How does a small binder hold on to a surface that is both greasy and charged? Our target is a NUDIX hydrolase from Burkholderiaceae, and at this site its strands and helices set hydrophobic side chains among arginines, an aspartate and a histidine. Covering the greasy parts releases water, but any polar group buried along the way needs a new partner.

Here is the target: MKERATILCRRANKILLVTRPRSRWALPGGTIHSGESPLDAARRELYEETRLDGIALHYAFLFGGLSKRHHVFIADVPRGCKAIASNEITSCRWFGRRRFETLAVSVPTRKIIELVTKMAAG

And here is the nanobody we start from: DVQLQESGGGLVQAGGSLRLSCAASGSVSRFLFMGWWRQAPGKEREFVARIFIGGSTELADSVKGRFTISIDSAENTLALQMNRLKPEDTAVYYCFAFSWDYYWGQGTQVTVSS

Computed backbone of the complex, before any changes:
Amino acid sequence: MKERATILCRRANKILLVTRPRSRWALPGGTIHSGESPLDAARRELYEETRLDGIALHYAFLFGGLSKRHHVFIADVPRGCKAIASNEITSCRWFGRRRFETLAVSVPTRKIIELVTKMAAG
Amino acid sequence: DVQLQESGGGLVQAGGSLRLSCAASGSVSRFLFMGWWRQAPGKEREFVARIFIGGSTELADSVKGRFTISIDSAENTLALQMNRLKPEDTAVYYCFAFSWDYYWGQGTQVTVSS
Repeated sequence: MKERATILCRRANKILLVTRPRSRWALPGGTIHSGESPLDAARRELYEETRLDGIALHYAFLFGGLSKRHHVFIADVPRGCKAIASNEITSCRWFGRRRFETLAVSVPTRKIIELVTKMAAG
Repeated sequence: DVQLQESGGGLVQAGGSLRLSCAASGSVSRFLFMGWWRQAPGKEREFVARIFIGGSTELADSVKGRFTISIDSAENTLALQMNRLKPEDTAVYYCFAFSWDYYWGQGTQVTVSS
């Protein structure tokens, strides 16, 4: 079972997603290293992938799939803080509800976002 | 559509306590965060407190140690416990919730007399 830190960043009415070449959009995040807390991993991955730093992270919940367990954190990013694709990330973008509905996203990303944004049908 | 309805406002003497509640038409456990803003006459809106889906909270410095924000899952309500109230806490208190969009209640008046 792989342990991952996953960060749902909001700025105004938009949520931040990242992608690599020819990959579906996903929430920022990555593997929690041995000896690393989920919170420390969340901070590290957010900075490495988007250069966002100094943002308070709030633990939300644990989300499990077949092979991975996501420690989900919330970041409320102030206006004026810019996310910049970094490391292995080719793009990072802020998506509103309308665009997200038709966007190709990873399965865990879709499920996590729909759980916390009331986009699911019930 | 999300509908929010505040209750529990009123008149209280300084030093007293009051508990505000906010009922939501959907589950209070599914918003990214919920919270309270307040607005006193002639002043700008002021953030009071919010609670995130995982239970962590943020409170304004002016209310830390005096106010507590919580979710009551049994009643499906957001609550704000206000202790050691001061005349400066007098305001209309608005419940808010966020789940991609902001939703706001109509407000409830809290008046703290000296």

Every structure and every shift in binding that follows comes from computation, with nothing measured. Residues are numbered sequentially along each chain, without an antibody numbering scheme. Swaps are always in the nanobody, and each mutant is compared with the parent sequence, meaning the best design up to that point.

## Mutant 1: S56M

We begin with S56M, and predicted binding is much weaker. In the parent, this CDR2 serine hydrogen-bonds to H58 on a target strand. Methionine is longer and has no hydroxyl, so the lost bond or the added bulk could be responsible. The model finds no convincing pose, which leaves no new contacts to inspect.

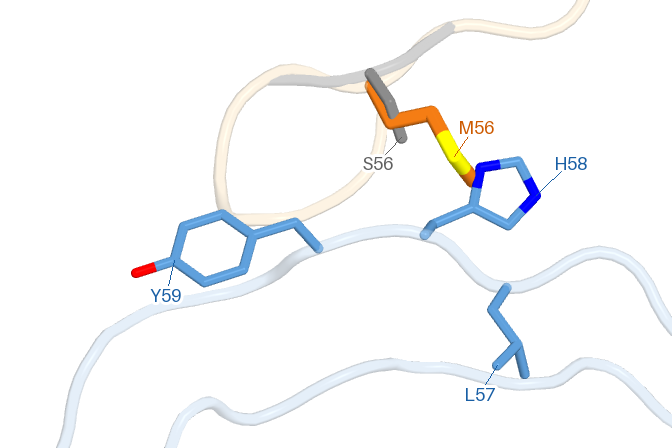
S56M is laid onto the parent's pose near target L57, H58 and Y59, with the old side chain gray, the new one orange and the target's residues blue. The close-ups each come from a single predicted structure, whose polar contacts are dashed; the discussion ignores those that don't recur across predictions.

## Mutant 2: S56A and S99G

S56A together with S99G scores far below the parent. Alanine also gives up the bond to target H58, this time without adding bulk. In CDR3, S99 only grazes target V116 and T117, but glycine may loosen the loop. With no reliable pose and two swaps, we can only suspect that the hydroxyl at 56 matters.

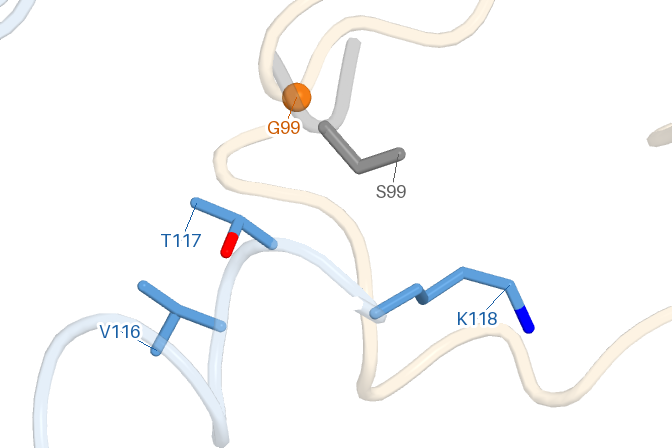
S99G is shown on the parent's pose beside target V116, T117 and K118.

## Mutant 3: F31I and F52Q

With F31I and F52Q, the nanobody is far less likely to bind, by the model. F31 in CDR1 only brushes target V116, whereas F52 in CDR2 lies against target H58 and I74. Replacing that ring with a polar amide seems the costlier change, though neither swap is tested alone and the mutant has no dependable pose.

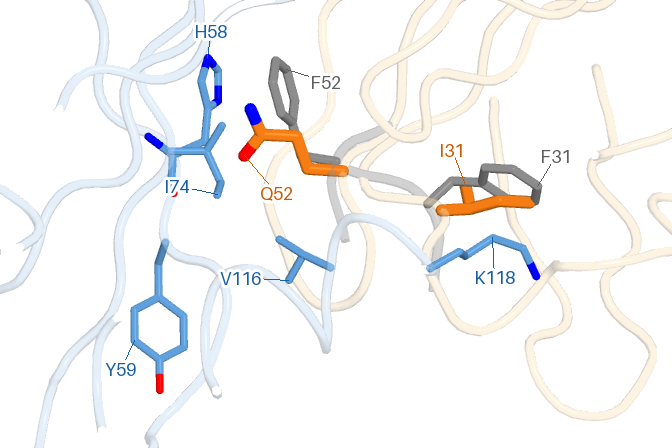
F52Q and F31I appear on the parent's pose with target H58, Y59, I74, V116 and K118.

## Mutant 4: S27V and F33L

S27V and F33L come out about level with the parent in the prediction. Both lie in CDR1. Valine reaches target M119, where serine had no steady contact, while leucine nearly lets go of target R10, which phenylalanine rested against. A gain may offset a loss, or both may matter little. We keep the parent.

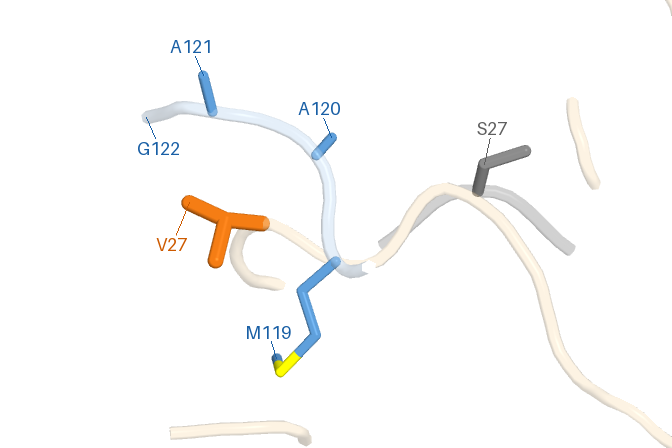
S27V is drawn near target M119, A120, A121 and G122, with the old binder laid onto the new pose.

## Mutant 5: G54K and D101Y

The pair G54K and D101Y falls far behind in the prediction. D101 in CDR3 forms a salt bridge with target R97 and a hydrogen bond with target N13, and tyrosine cannot supply its charge. Meanwhile, lysine adds bulk where CDR2 skims target Y59 and A60. Either could explain why no clear pose emerges.

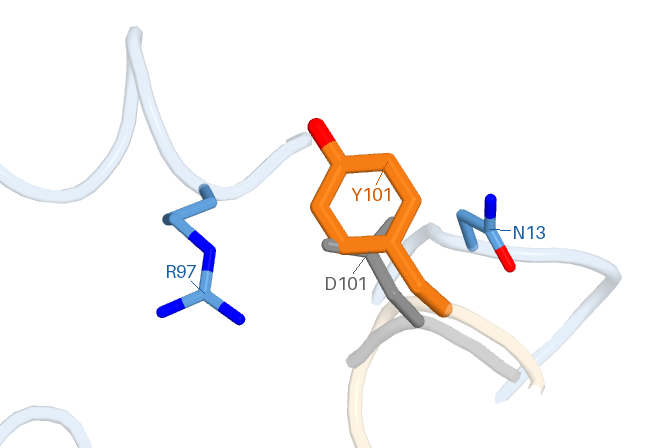
D101Y is placed on the parent's pose next to target N13 and R97.

## Mutant 6: R30V and Y102G

For R30V with Y102G, predicted binding is stronger. In CDR1, valine touches the target around V116 only lightly, as arginine did. In CDR3, glycine gives up tyrosine's packing against target R10 and just brushes target N13, and elsewhere the binder's I53 loses target F61.

These contacts do not explain the gain. Removing a positive charge near target K118 might help, but that is a guess. Both swaps enter the parent sequence.

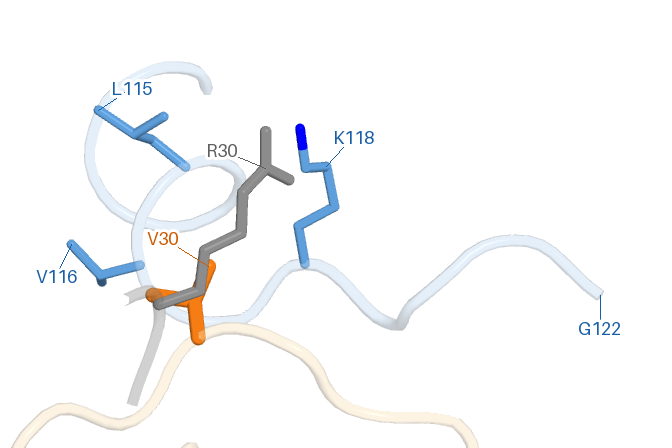
R30V is shown with target L115, V116, K118 and G122.

## Mutant 7: L32M and W100F

L32M plus W100F scores above the parent. Methionine in CDR1 keeps leucine's contacts with target L8 and V116 and also reaches target I74. At binder position 100, phenylalanine loses tryptophan's contact with target N13, including a hydrogen bond to its backbone. It still nestles among target I15, G96, R97, F100, I113 and T117, and it adds target F95.

The binder's S29 and V30 also gain hydrogen bonds to the backbone of target K118. Perhaps the new side chains let CDR1 settle more closely, but we cannot divide the credit. Both are carried forward.

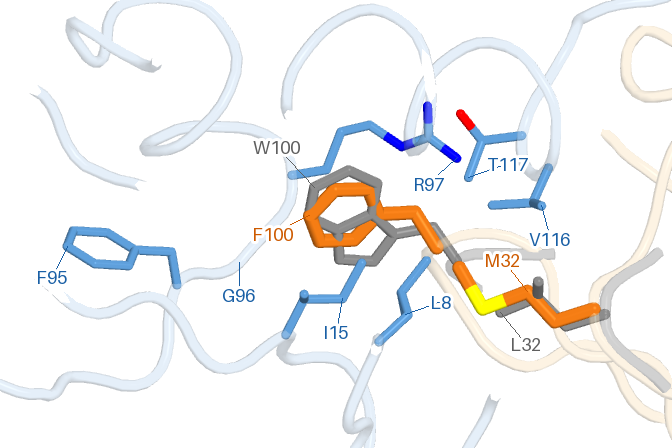
W100F and L32M are shown among target L8, I15, F95, G96, R97, V116 and T117.

## Mutant 8: S29D and F52I

Next come S29D and F52I, and predicted binding is far weaker. S29 hydrogen-bonds to the backbone of target K118 and M119, where a carboxylate might be repelled by carbonyl oxygens. Isoleucine stays hydrophobic but lacks the flat face that F52 offers target H58 and I74. No credible pose remains to tell these explanations apart.

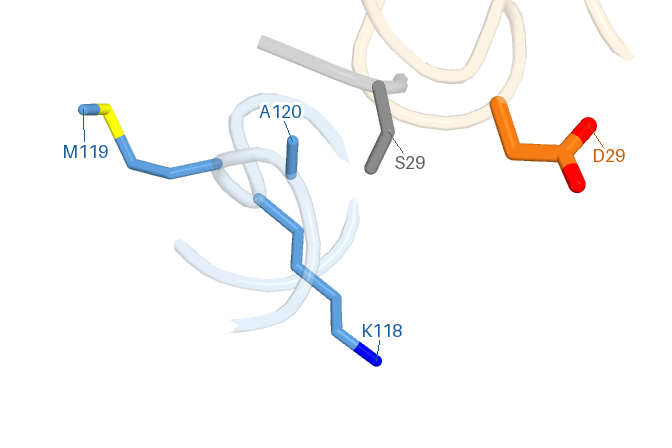
S29D is overlaid on the parent's pose beside target K118, M119 and A120.

## Mutant 9: G26F and R50N

G26F combined with R50N makes binding much less likely, by the model. R50 in CDR2 forms a salt bridge with target D76, which a short, neutral asparagine cannot reproduce. G26 in CDR1 hardly meets target A120, but a ring there could strain the loop. The pose becomes uncertain, and the lost charge pair is a plausible cause.

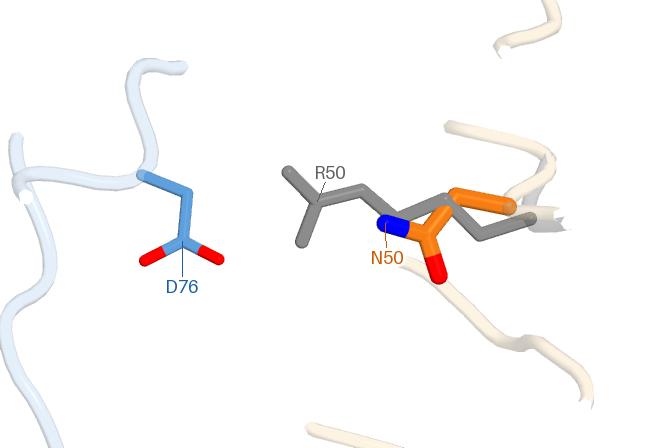
R50N is shown on the parent's pose with target D76.

## Mutant 10: F100L and D101G

Swapping in F100L and D101G puts the mutant far behind in the prediction, with no trustworthy pose. Leucine removes the ring from the pocket lined by target I15, F100 and I113, and glycine removes the salt bridge to target R97. Neighboring CDR3 interactions change at once, so their costs cannot be separated here.

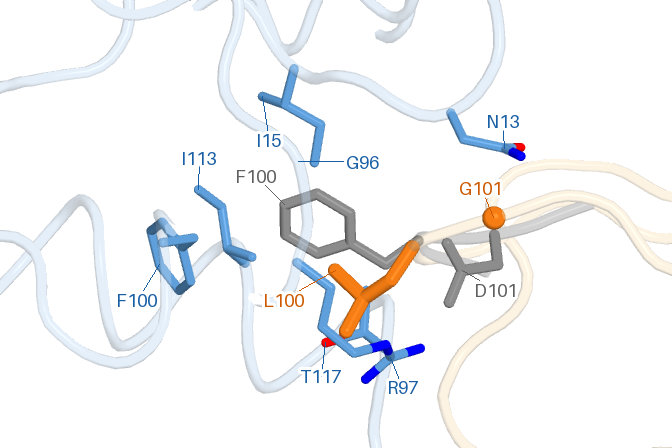
F100L and D101G sit on the parent's pose among target N13, I15, G96, R97, F100, I113 and T117.

## Mutant 11: D101S

D101S on its own scores below the parent. The salt bridge to target R97 disappears, and serine hydrogen-bonds to target R10 instead, with the nanobody in a different pose. Because this swap stands alone, it gives direct support to aspartate here, and suggests that the charge pair helps set the binder's orientation.

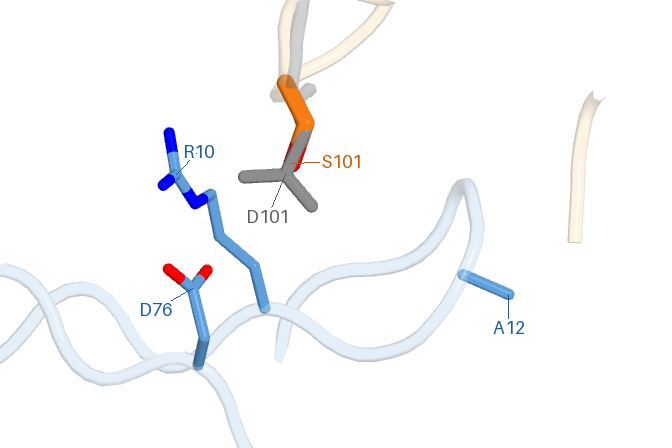
D101S is drawn with target R10, A12 and D76, with the old binder laid onto the new pose.

## Mutant 12: V30P and I53Q

With V30P and I53Q, predicted binding weakens sharply. V30 lies against target V116 and K118 and shares a backbone hydrogen bond with the latter. Proline has no amide hydrogen to donate and restricts the loop's shape. In CDR2, glutamine puts a polar group where I53 covers target A60. Either may be why the model cannot place this mutant reliably.

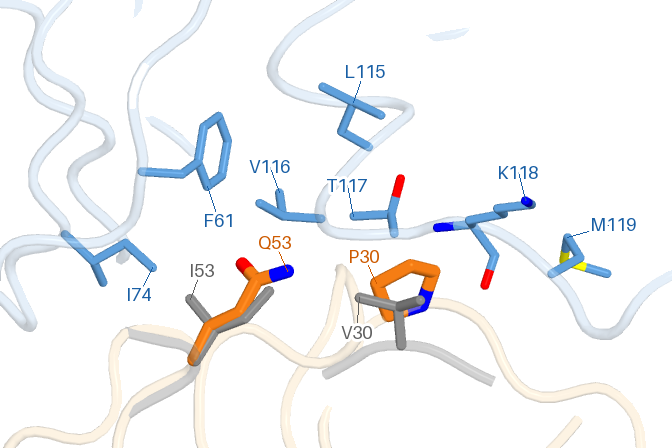
V30P and I53Q are laid onto the parent's pose with target F61, I74 and L115 through M119.

## Mutant 13: F52S and F100H

F52S and F100H together land far below the parent's score, without a settled pose. Serine is too small to cover target H58 and I74 as F52 does. Histidine keeps a ring at binder position 100, but a smaller, more polar one, probably ill suited to target I15 and I113. We cannot say which swap costs more.

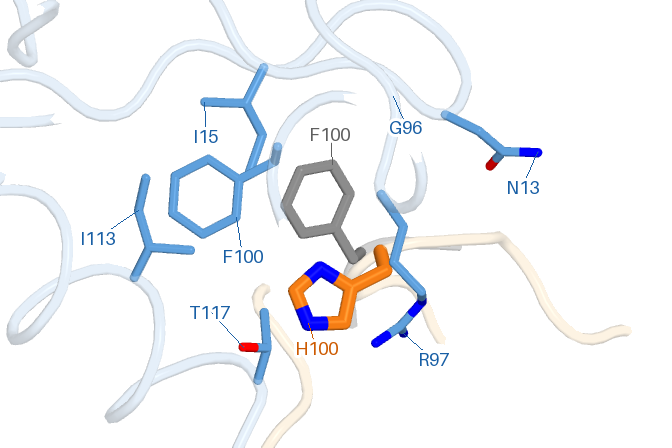
F100H appears on the parent's pose amid target N13, I15, G96, R97, F100, I113 and T117.

## Mutant 14: F98W

The single swap F98W comes out ahead in the prediction. Phenylalanine at this CDR3 position rests on target R10 and N13. Tryptophan keeps R10, extends to target L8 and I15, and hydrogen-bonds to target N13 and the backbone of A12. Its broad ring and NH group seem to suit a spot where greasy strand residues meet a polar loop.

CDR1 adjusts too: V30 gains target M119, while S27 and S29 lose hydrogen bonds to the backbone of target A120 and K118. W98 joins the parent sequence.

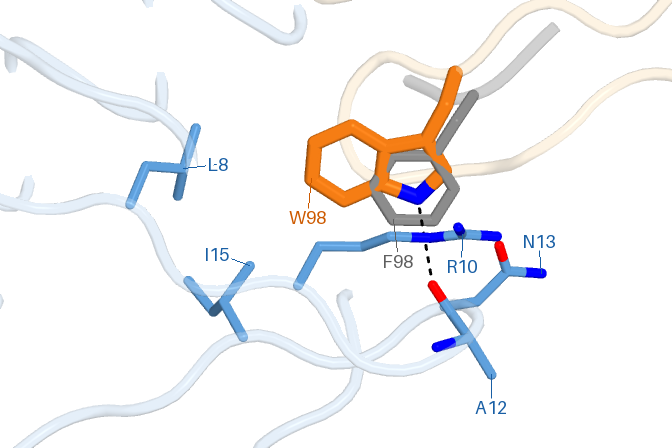
F98W is shown with target L8, R10, A12, N13 and I15.

## Mutant 15: V30Y and S99D

Given V30Y and S99D, the model finds binding far less likely. Tyrosine may crowd the spot where V30 meets target M119. S99 now hydrogen-bonds to the backbone of target V116, and aspartate would probably set a negative charge against a carbonyl there. Without a firm pose, both remain hypotheses.

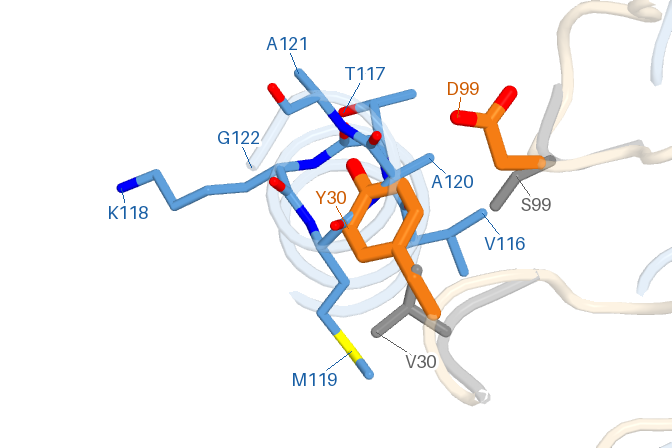
V30Y and S99D are placed on the parent's pose along target V116 through G122.

## Mutant 16: M32D and F52W

For M32D with F52W, predicted binding is much weaker and the pose is unresolved. M32 now sits among target L8, F61, I74 and V116, where aspartate would presumably shed water without finding a partner. Tryptophan may also be too large beside target H58 and I74, but this pairing cannot establish that.

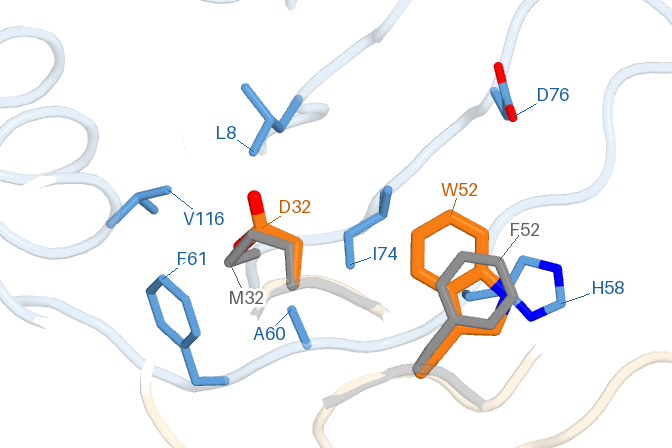
M32D and F52W are shown on the parent's pose with target L8, H58, A60, F61, I74, D76 and V116.

## Mutant 17: W98R and F100Q

W98R and F100Q trail the parent by a wide margin in the prediction. Both aromatic CDR3 side chains, which share target I15, become polar. Arginine would also bring a positive charge close to target R10. Lost packing and repulsion are both reasonable suspects, though the model offers no convincing pose to check.

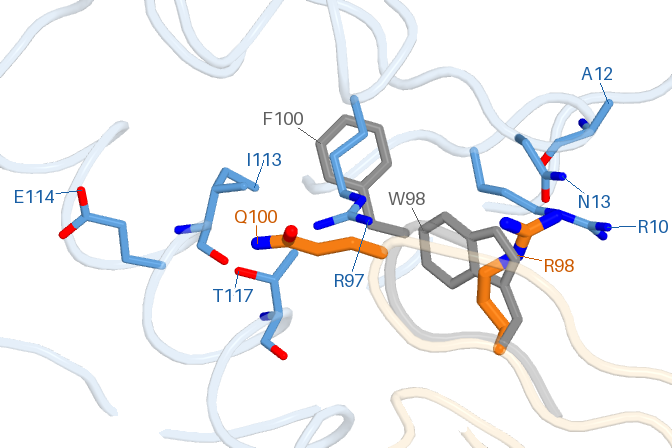
F100Q and W98R lie on the parent's pose near target R10, A12, N13, R97, I113, E114 and T117.

## Mutant 18: F100V

F100V alone scores far below the parent, again with no reliable pose. Valine is hydrophobic, but probably too short to span the pocket from target I15 to target I113 and T117. Since phenylalanine and tryptophan both occupy that pocket in the models, it seems to need size as well as greasiness.

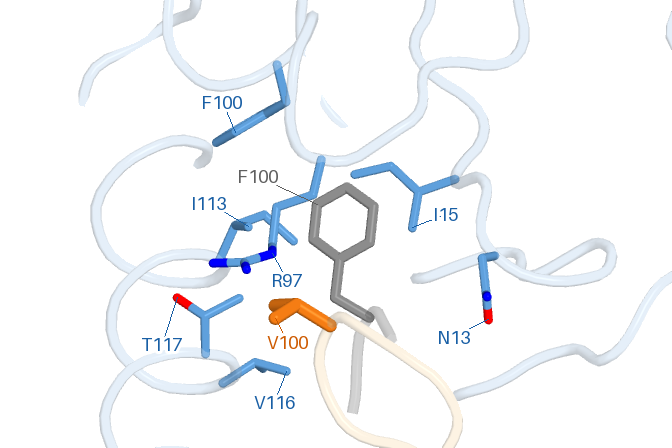
F100V is overlaid on the parent's pose with target N13, I15, R97, F100, I113, V116 and T117.

## Mutant 19: M32L and W98F

M32L and W98F restore two starting residues, and predicted binding is far weaker. Leucine keeps target L8, I74 and V116 but misses F61. Phenylalanine at 98 retains only target R10, losing the hydrogen bonds and wider packing, and the binder's F100 regaining target F95 evidently does not compensate. This agrees with mutant 14 on tryptophan, while methionine's own share remains uncertain.

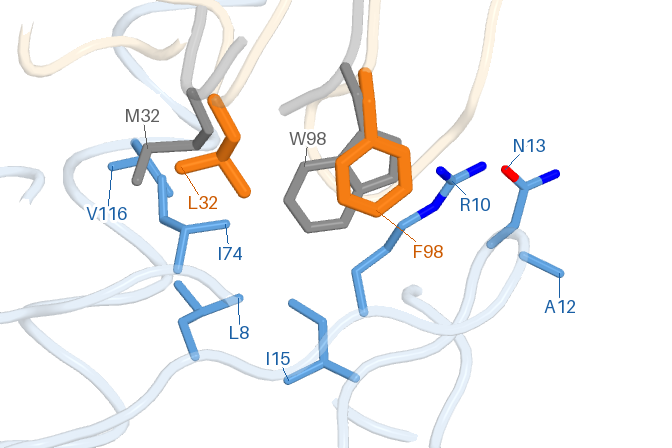
M32L and W98F are shown with target L8, R10, A12, N13, I15, I74 and V116.

## What this target wants

The best design overall is mutant 14, which carries R30V, L32M, F98W, W100F and Y102G. Its predicted binding is far stronger than at the start, and its interface is modelled with confidence.

Here is its sequence: DVQLQESGGGLVQAGGSLRLSCAASGSVSVFMFMGWWRQAPGKEREFVARIFIGGSTELADSVKGRFTISIDSAENTLALQMNRLKPEDTAVYYCFAWSFDGYWGQGTQVTVSS

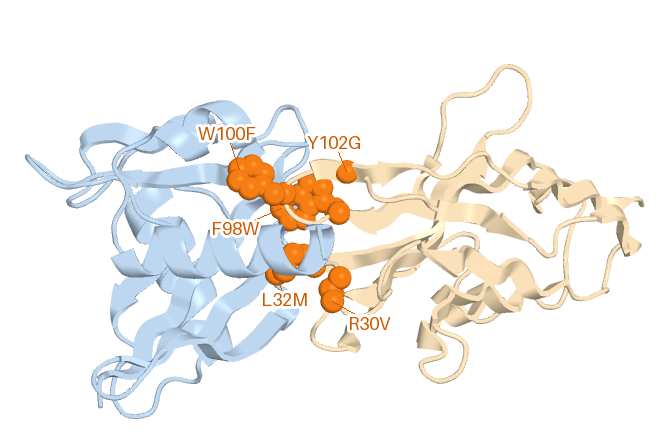
The whole final complex shows the target in pale blue and the binder in pale orange, with side chains that differ from the start as orange spheres.

The predictions favor an aromatic core in CDR3: tryptophan at binder position 98, packing and hydrogen-bonding between target L8 and N13, and phenylalanine at 100, filling the pocket around target I15 and I113. They also favor aspartate at 101 facing target R97, and serine at 56 beside target H58. Single swaps support each of these positions.

Paired swaps give softer evidence for the rest. They favor a flexible hydrophobic side chain at binder position 32, phenylalanine at 52 over target H58 and I74, arginine at 50 opposite target D76, and serine at 99 by the backbone of target V116. Valine at 30 and glycine at 102 help as a pair, for unclear reasons.

What the predictions advise against is shrinking the aromatic anchors, putting polar or charged groups into the greasy patches, breaking the salt bridges, and replacing small hydrogen-bonding side chains with bulky or acidic ones.